# Fitting a helical minibinder to a RimI-like acetylase

The site on this bacterial ribosomal protein S18 acetylase RimI-like enzyme poses a mixed chemical problem. Its helices expose leucine, valine and proline side chains close to charged residues and open backbone groups. A binder has to cover the nonpolar surface while leaving the polar groups either a partner or access to water.

Target sequence: MAIKFREAGLTDLPKIMEIEQQGFTPEEAASERAMVERIGIISDSFIVAVNGTEEILGYVVGPVISQRYLSDELFDKTTANPTKGGFQAILSLAVEPSYRKQKVGSALLAEIKRIAIFHERIGITLTCLAELVPYYEKQGYSAEGLSNSQHAGEEWFNMVLLLK

The starting binder has 73 residues: SNFEKEFARAIIEFIDMAEAEGMKDPKKEFEALLEFLRKKFPDNPEEAEELIEFLKKYYGGNPERFFRMIYER

Here is the predicted structure of the unmutated complex.
């Protein structure tokens, strides 16, 4: 399957929300407002994976931030990305259920890494549940302890990939 | 597209204004949003109307779903 990448657009919103709500609990999932805001403000780091018929396979999104670790406010409010530097945060990485186990997730992680390198980001930073730590370690991320995040009332682990 | 990004930002601008003014009727808010968007892009009327019809198609029957983002996440 050929996977192509592009920035998310507003007409992607219904499918993005469908995938988000299928992949996360109601407490974890981003709202429509949050996704509209991200499309408008950080589309340069809001990437959709599509197949040859423009079917959405998955997406990855997050702002560039000045700190190493995520904070809860990132899920509520979006600011524009700087031209260079910073840490590429990932707030959502989600794959259409029918396309899971086809390397779409790792392809999205590789693409956001390519983009982060182009913009000279220091690293990529995210939080994940304990069960996903091995998945991100396999992609080169290091576990850096429990996050202070209270997002969705869960315990999150900080995962960081340094790019230099 | 660049127009879709500008259109998305205009949606957020409207939501922020509506929240600041205390608007609480989702049906009235949605109609006001569409009118705001028409006035926001006078130089791109066909592109704006295409995206307005998109909003009406997916959210016009249940505008509360679209505006719930104001309350959480």
């Amino acid at each position: 399957m050929a996977i192509k990448f592009r920035e998310a657009g507003l007409t992607d919103l219904p499918k993005i929300m469908e995938i988000e709500q299928q992949g996360f609990t109601p407490e974890e999932a981003a709202s429509e407002r949050a996704m509209v805001e991200r499309i408008g403000i950080i589309s340069d780091s809001f990437i959709v994976a599509v197949n040859g018929t423009e079917e959405i396979l998955g997406y990855v999104v997050g702002p560039v931030i000045s700190q190493r670790y995520l904070s809860d406010e990132l899920f509520d409010k979006t600011t524009a990305n700087p031209t260079k530097g910073g840490f590429q945060a990932i707030l959502s990485l989600a794959v259409e259920p029918s396309y899971r186990k086809q390397k779409v997730g790792s392809a999205l992680l590789a693409e956001i890494k390519r983009i982060a390198i182009f913009h000279e980001r220091i690293g990529i930073t995210l939080t994940c549940l304990a069960e996903l730590v091995p998945y991100y370690e396999k992609q080169g991320y290091s576990a850096e302890g429990l996050s202070n995040s209270q997002h969705a009332g869960e315990e999150w682990f900080n995962m960081v990939l340094l790019l230099k | 597209s660049n127009f879709e990004k500008e259109f998305a930002r205009a949606i957020i601008e409207f939501i922020d204004m509506a929240e600041a003014e205390g608007m609480k009727d989702p049906k009235k808010e949605f109609e006001a949003l569409l009118e705001f968007l028409r006035k926001k892009f006078p130089d791109n009327p066909e592109e704006a109307e295409e995206l307005i019809e998109f909003l009406k198609k997916y959210y016009g029957g249940n505008p509360e779903r679209f505006f719930r983002m104001i309350y959480e996440r």

Every structure here is computed, and every verdict rests on a prediction about the interface, not on a measured affinity. Each replacement is made in the binder and compared with the working design, meaning the best one so far.

## 1. D to R at position 16

D16, on the binder's first helix, forms a salt bridge with target R33. Reversing its charge leaves the ranking about the same, so aspartate stays. The arginine sits near the like charge of R33 but pairs with target E37, and one salt bridge probably compensates for the other.

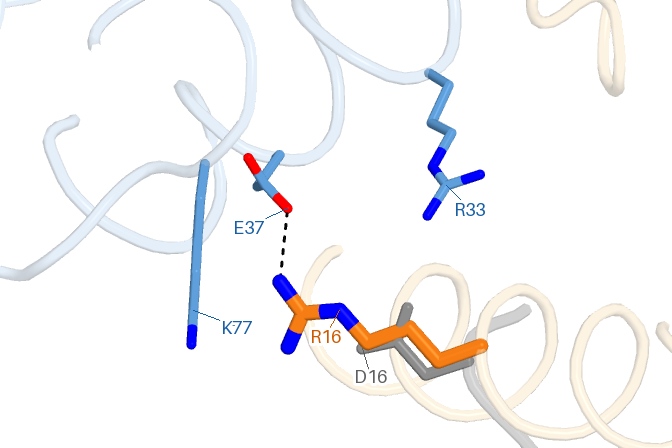
D to R at position 16, with the old side chain in gray, the new one in orange, and target R33, E37 and K77 in blue. Only one of the repeated predictions is pictured each time, with dashes for its possible hydrogen bonds; the discussion ignores those that don't recur across predictions.

## 2. R to K at position 9

R9, also on helix 1, lies against target G40 and hydrogen bonds to its backbone. Lysine is predicted to be harmless, but is not adopted. It loses the hydrogen bond and rests on target G40 and I41, suggesting that a long, flexible cation can serve without that bond.

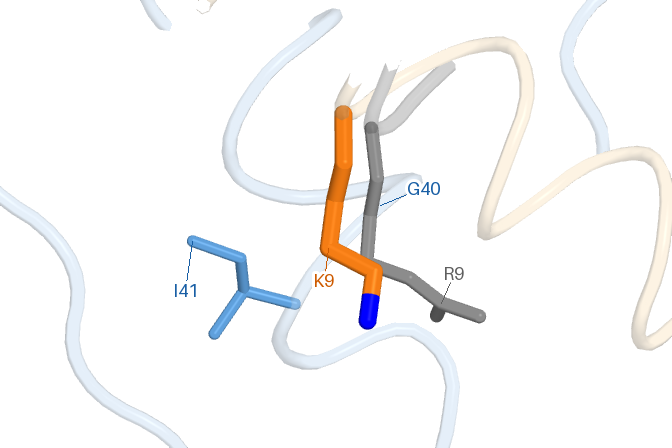
R to K at position 9, beside target G40 and I41.

## 3. I to F at position 12

I12 extends from helix 1 to meet target V36 and E37. With phenylalanine, the design ranks far worse. The model gives no reliable placement of the binder, so there are no new contacts to interpret. The ring may simply be too large for the space between the helices.

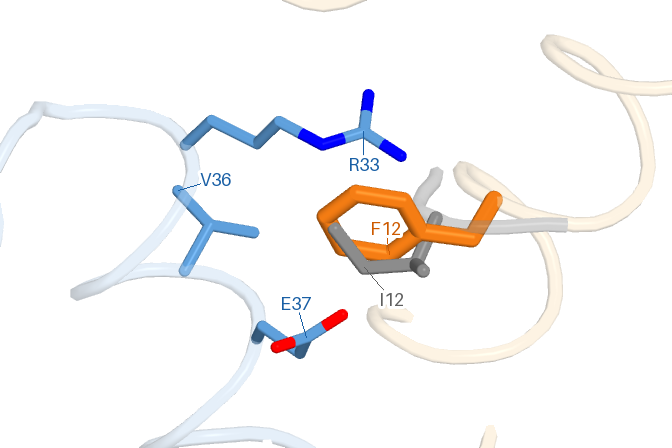
I to F at position 12, with target R33, V36 and E37.

## 4. E to D at position 4

Near the start of helix 1, E4 hydrogen bonds to the backbone of target L10. The calculation is indifferent to aspartate, and glutamate remains. The shorter acid makes the same bond, so the extra methylene appears dispensable.

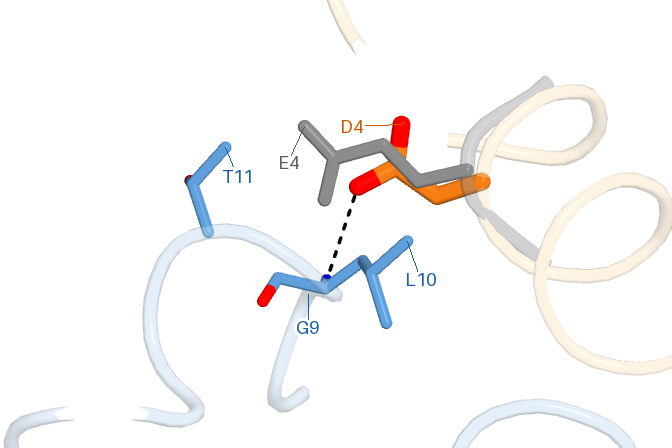
E to D at position 4, near target G9, L10 and T11.

## 5. K to R at position 5

K5 on helix 1 forms a salt bridge with target E7 and lies against target S43, to which it also hydrogen bonds. Arginine ranks about level and is not kept. It preserves the S43 interactions but loses the salt bridge, while binder R9 picks up target I41. Either these changes offset each other or the bridge contributes little.

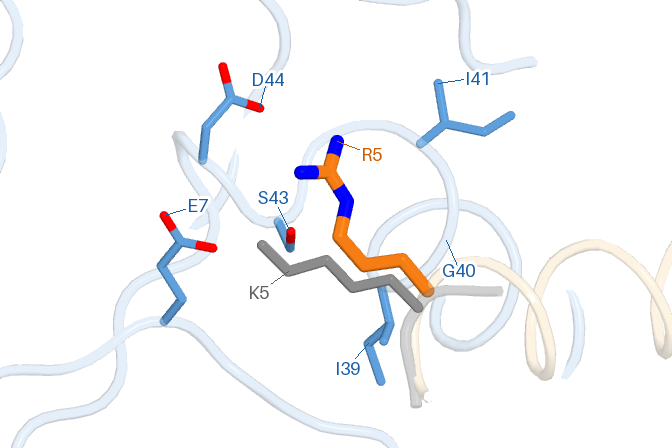
K to R at position 5, among target E7, I39, G40, I41, S43 and D44.

## 6. I to V at position 70

I70, on helix 4, only grazes target R33. Valine ranks better and enters the working design. It makes no consistent contact with the target, so the contacts do not explain the gain. A smaller side chain might let this helix settle more comfortably.

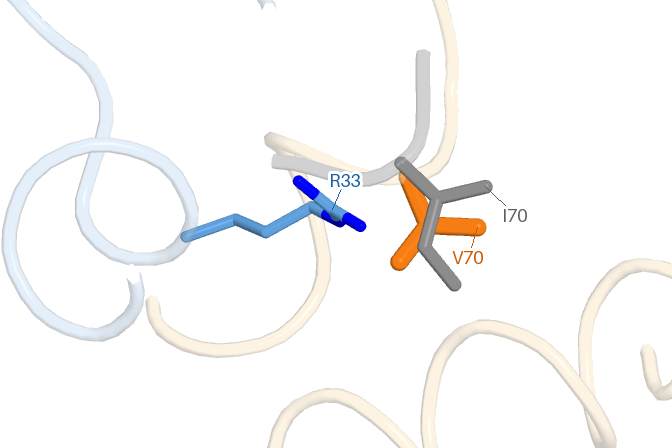
I to V at position 70, with target R33.

## 7. N to Q at position 44

N44 lies in a binder loop away from the interface. Glutamine makes no appreciable difference to the ranking, and asparagine stays. The longer amide is also out of the target's reach, which probably accounts for the neutral result.

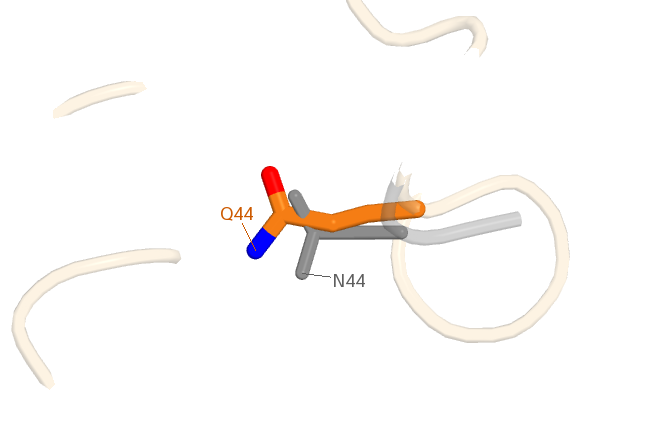
N to Q at position 44, with no target residue near enough to show.

## 8. K to E at position 56

K56 sits on helix 3 and has no regular partner on the target. The charge reversal is predicted to be harmless, though it is not carried forward. Glutamate finds no partner either, so the interface seems insensitive to this charge.

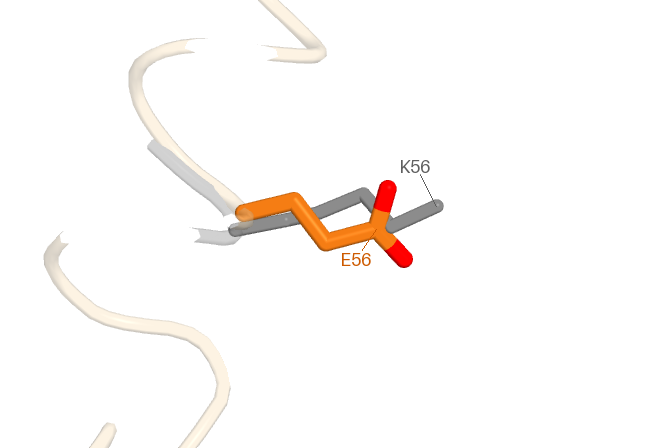
K to E at position 56, with no target residue in range.

## 9. R to H at position 9

In the working design, R9 covers target G40 and I41 and hydrogen bonds to the G40 backbone. Histidine is strongly disfavored by the calculation. It keeps these contacts, but one turn away binder K5 loses its salt bridge to target E7 and its packing against target S43, and now touches G40. The short, rigid ring may disturb the seating of helix 1, and the likely loss of positive charge may also matter.

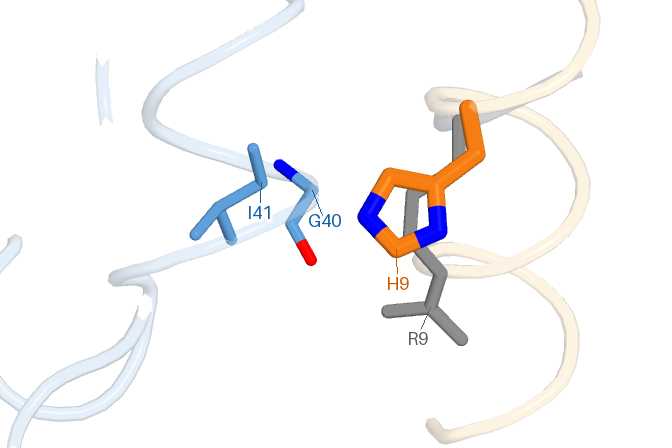
R to H at position 9, beside target G40 and I41.

## 10. R to K at position 9

Lysine again replaces the arginine that lies over target G40 and I41, this time with V70 in the binder. The ranking hardly moves, and R9 is retained. Lysine touches only G40, without the backbone hydrogen bond. Since histidine keeps more contacts and fares much worse, flexibility or charge seems to matter more here than that bond.

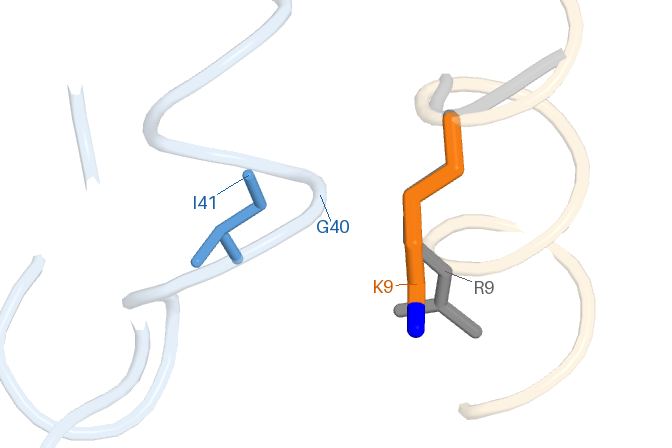
R to K at position 9, shown with target G40 and I41.

## 11. F to K at position 54

F54 on helix 3 spreads its ring across target L10, T11 and P14. The lysine variant ranks far worse. Only the T11 contact survives, and the likely cost is twofold: a largely nonpolar patch loses its cover, and a charge arrives beside it.

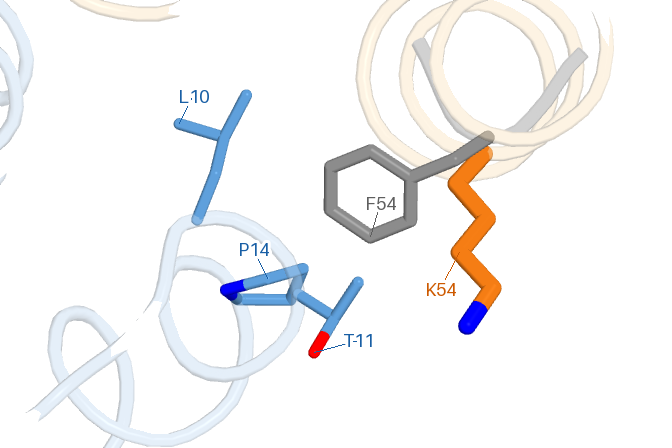
F to K at position 54, facing target L10, T11 and P14.

## 12. D to Y at position 16

Tyrosine replaces the helix 1 aspartate that pairs with target R33. This is predicted to be harmful. The tyrosine hydrogen bonds to target E37, while binder E19 takes up a salt bridge with R33. Given that arginine is tolerated, the position seems to prefer a side chain that can form an ion pair, of either sign, over a neutral ring.

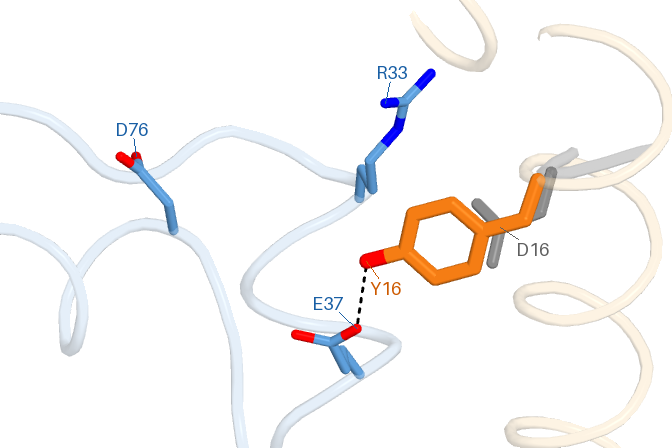
D to Y at position 16, with target R33, E37 and D76.

## 13. I to A at position 15

I15 on helix 1 leans against target R33. Alanine is favored by the calculation and joins V70 in the working design. It scarcely reaches R33, which gains a salt bridge to binder E19 and loses contact with binder I12. On helix 3, Y58 takes over from Y59 against target L13 and hydrogen bonds to target E32. Removing nonpolar bulk plausibly frees the target arginine to find an acidic partner and lets the interface readjust.

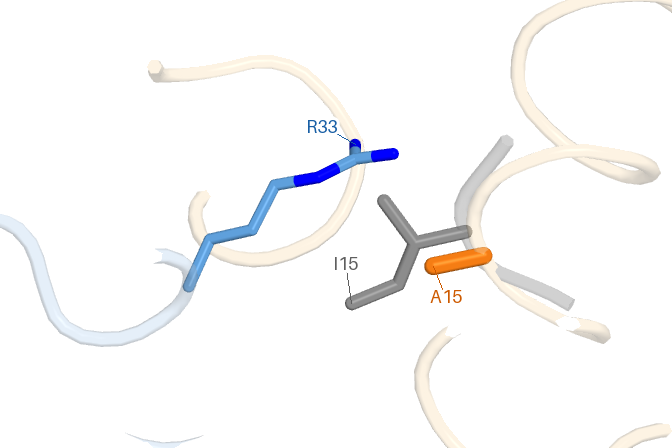
I to A at position 15, next to target R33.

## 14. F to L at position 54

Leucine now replaces the ring that spans target L10, T11 and P14, keeping the position nonpolar. The design ranks much worse. Like lysine, leucine reaches only T11. Binder Y58 also loses its packing against target L13 and E32, and binder R9 leaves target I41, although binder I12 regains target R33. Hydrophobicity alone appears insufficient, and the patch probably needs the breadth of the ring.

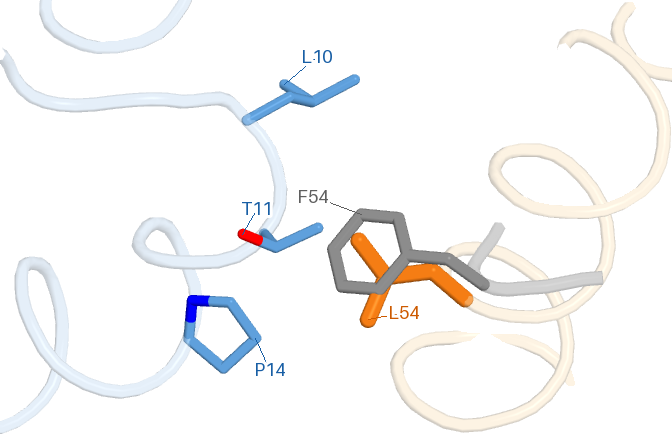
F to L at position 54, facing target L10, T11 and P14.

## 15. K to Y at position 5

K5 links helix 1 to target E7 and S43. Tyrosine is predicted to be very harmful. It lies against target I39 and S43 and hydrogen bonds to the backbone of target A8. Binder E4 and R65 gain contacts, but binder I11 loses target L10, binder Y58 its packing against target E32, and binder R73 its backbone bond to target S31. Arginine gives up the E7 salt bridge without penalty, so the likelier cause is a ring that shifts the interface, perhaps together with the lost positive charge.

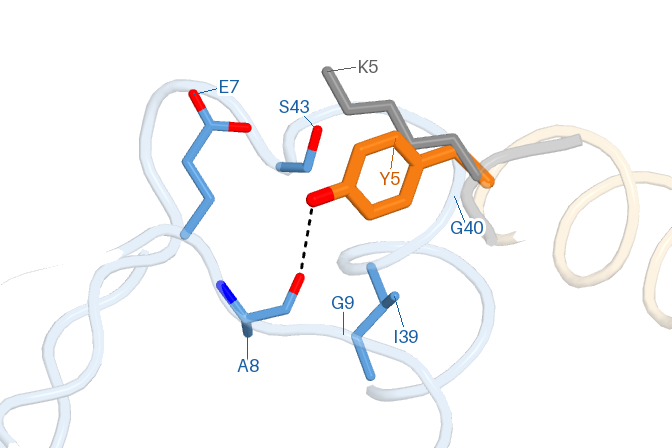
K to Y at position 5, among target E7, A8, G9, I39, G40 and S43.

## 16. M to D at position 69

M69 on helix 4 stretches across target E32, R33 and V36. Aspartate ranks worse. It holds no lasting contact, even with the positive R33, and the backbone hydrogen bonds from binder V70 to target R33 and from binder R73 to target S31 disappear. New contacts by binder R65 and F66 apparently do not compensate. Methionine's long nonpolar chain probably helps seat this end of the binder.

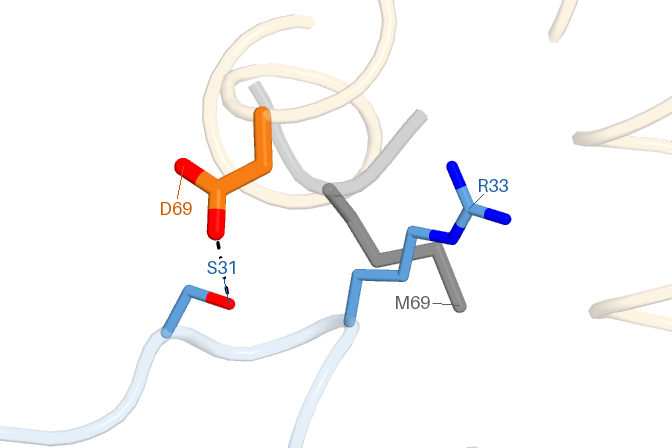
M to D at position 69, with the old binder superimposed on the new pose and target S31 and R33 shown.

## 17. A to L at position 8

Binder A8, on helix 1, tucks against target I39. The calculation heavily disfavors leucine. The larger side chain reaches target L10, V36 and G40, but binder K5 loses its salt bridge to target E7 and its packing against target S43, and binder R9 loses its bond to the G40 backbone. Leucine seems to act as a wedge where the helix needs to lie close.

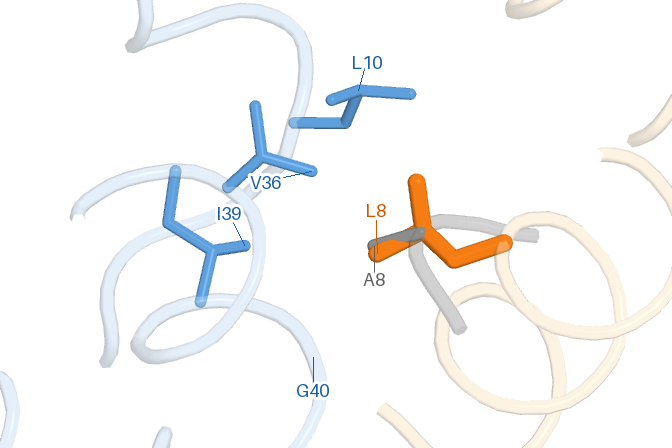
A to L at position 8, with target L10, V36, I39 and G40.

## 18. E to M at position 29

E29 is on helix 2 and makes no persistent contact with the target. Methionine is predicted to be helpful and is taken into the working design. It does not engage the target either, so the contacts leave the gain unexplained. An effect on the binder's own fold is possible.

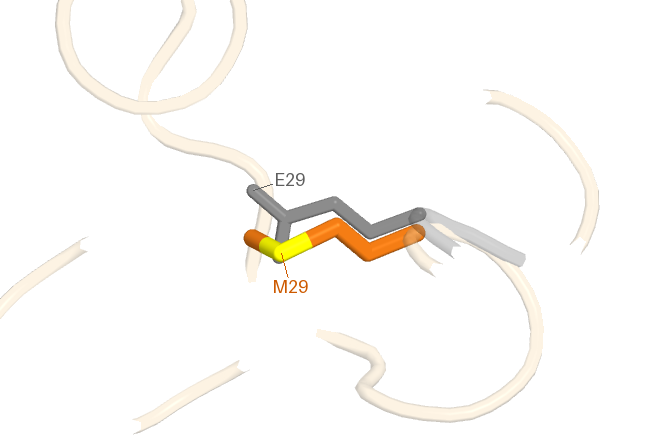
E to M at position 29, with no target residue close enough to appear.

## What the predictions favor at this site

The best design carries I to V at position 70, I to A at position 15 and E to M at position 29. It ranks far better than the start, and its interface is predicted with confidence.

Its sequence is: SNFEKEFARAIIEFADMAEAEGMKDPKKMFEALLEFLRKKFPDNPEEAEELIEFLKKYYGGNPERFFRMVYER

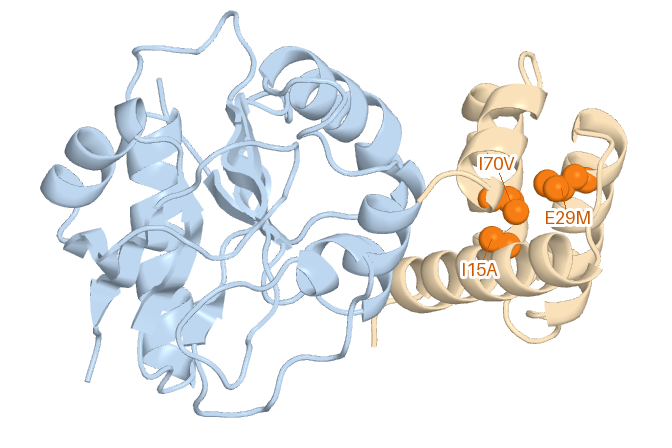
The whole final complex, with the target in pale blue, the binder in pale orange and the side chains that differ from the start as orange spheres.

The predictions favor a closely fitted nonpolar center. Binder F7, I11 and I12 together cover target L10 and V36, while F54 and Y58 cover the stretch from target L10 to P14. Position 54 does best with the broad phenylalanine ring, and position 69 with methionine in preference to a short acid. Along helix 1, modest size is favored: alanine at positions 8 and 15, and isoleucine over phenylalanine at 12.

Around that center, the calculation prefers charged side chains but allows some choice among them. Positions 5 and 9 accept lysine or arginine, position 4 accepts either acid, and position 16 accepts aspartate or arginine. In the best model, binder D16 and E19 pair with target R33, and binder Y58, Y59 and R65 engage target E32.

The replacements to avoid, by these predictions, are rings at positions 5, 9, 12 and 16, added bulk at 8, loss of the ring at 54, and a short charged side chain at 69. The favored replacements themselves have little or no contact with the target, so positions beside and away from the interface also deserve attention.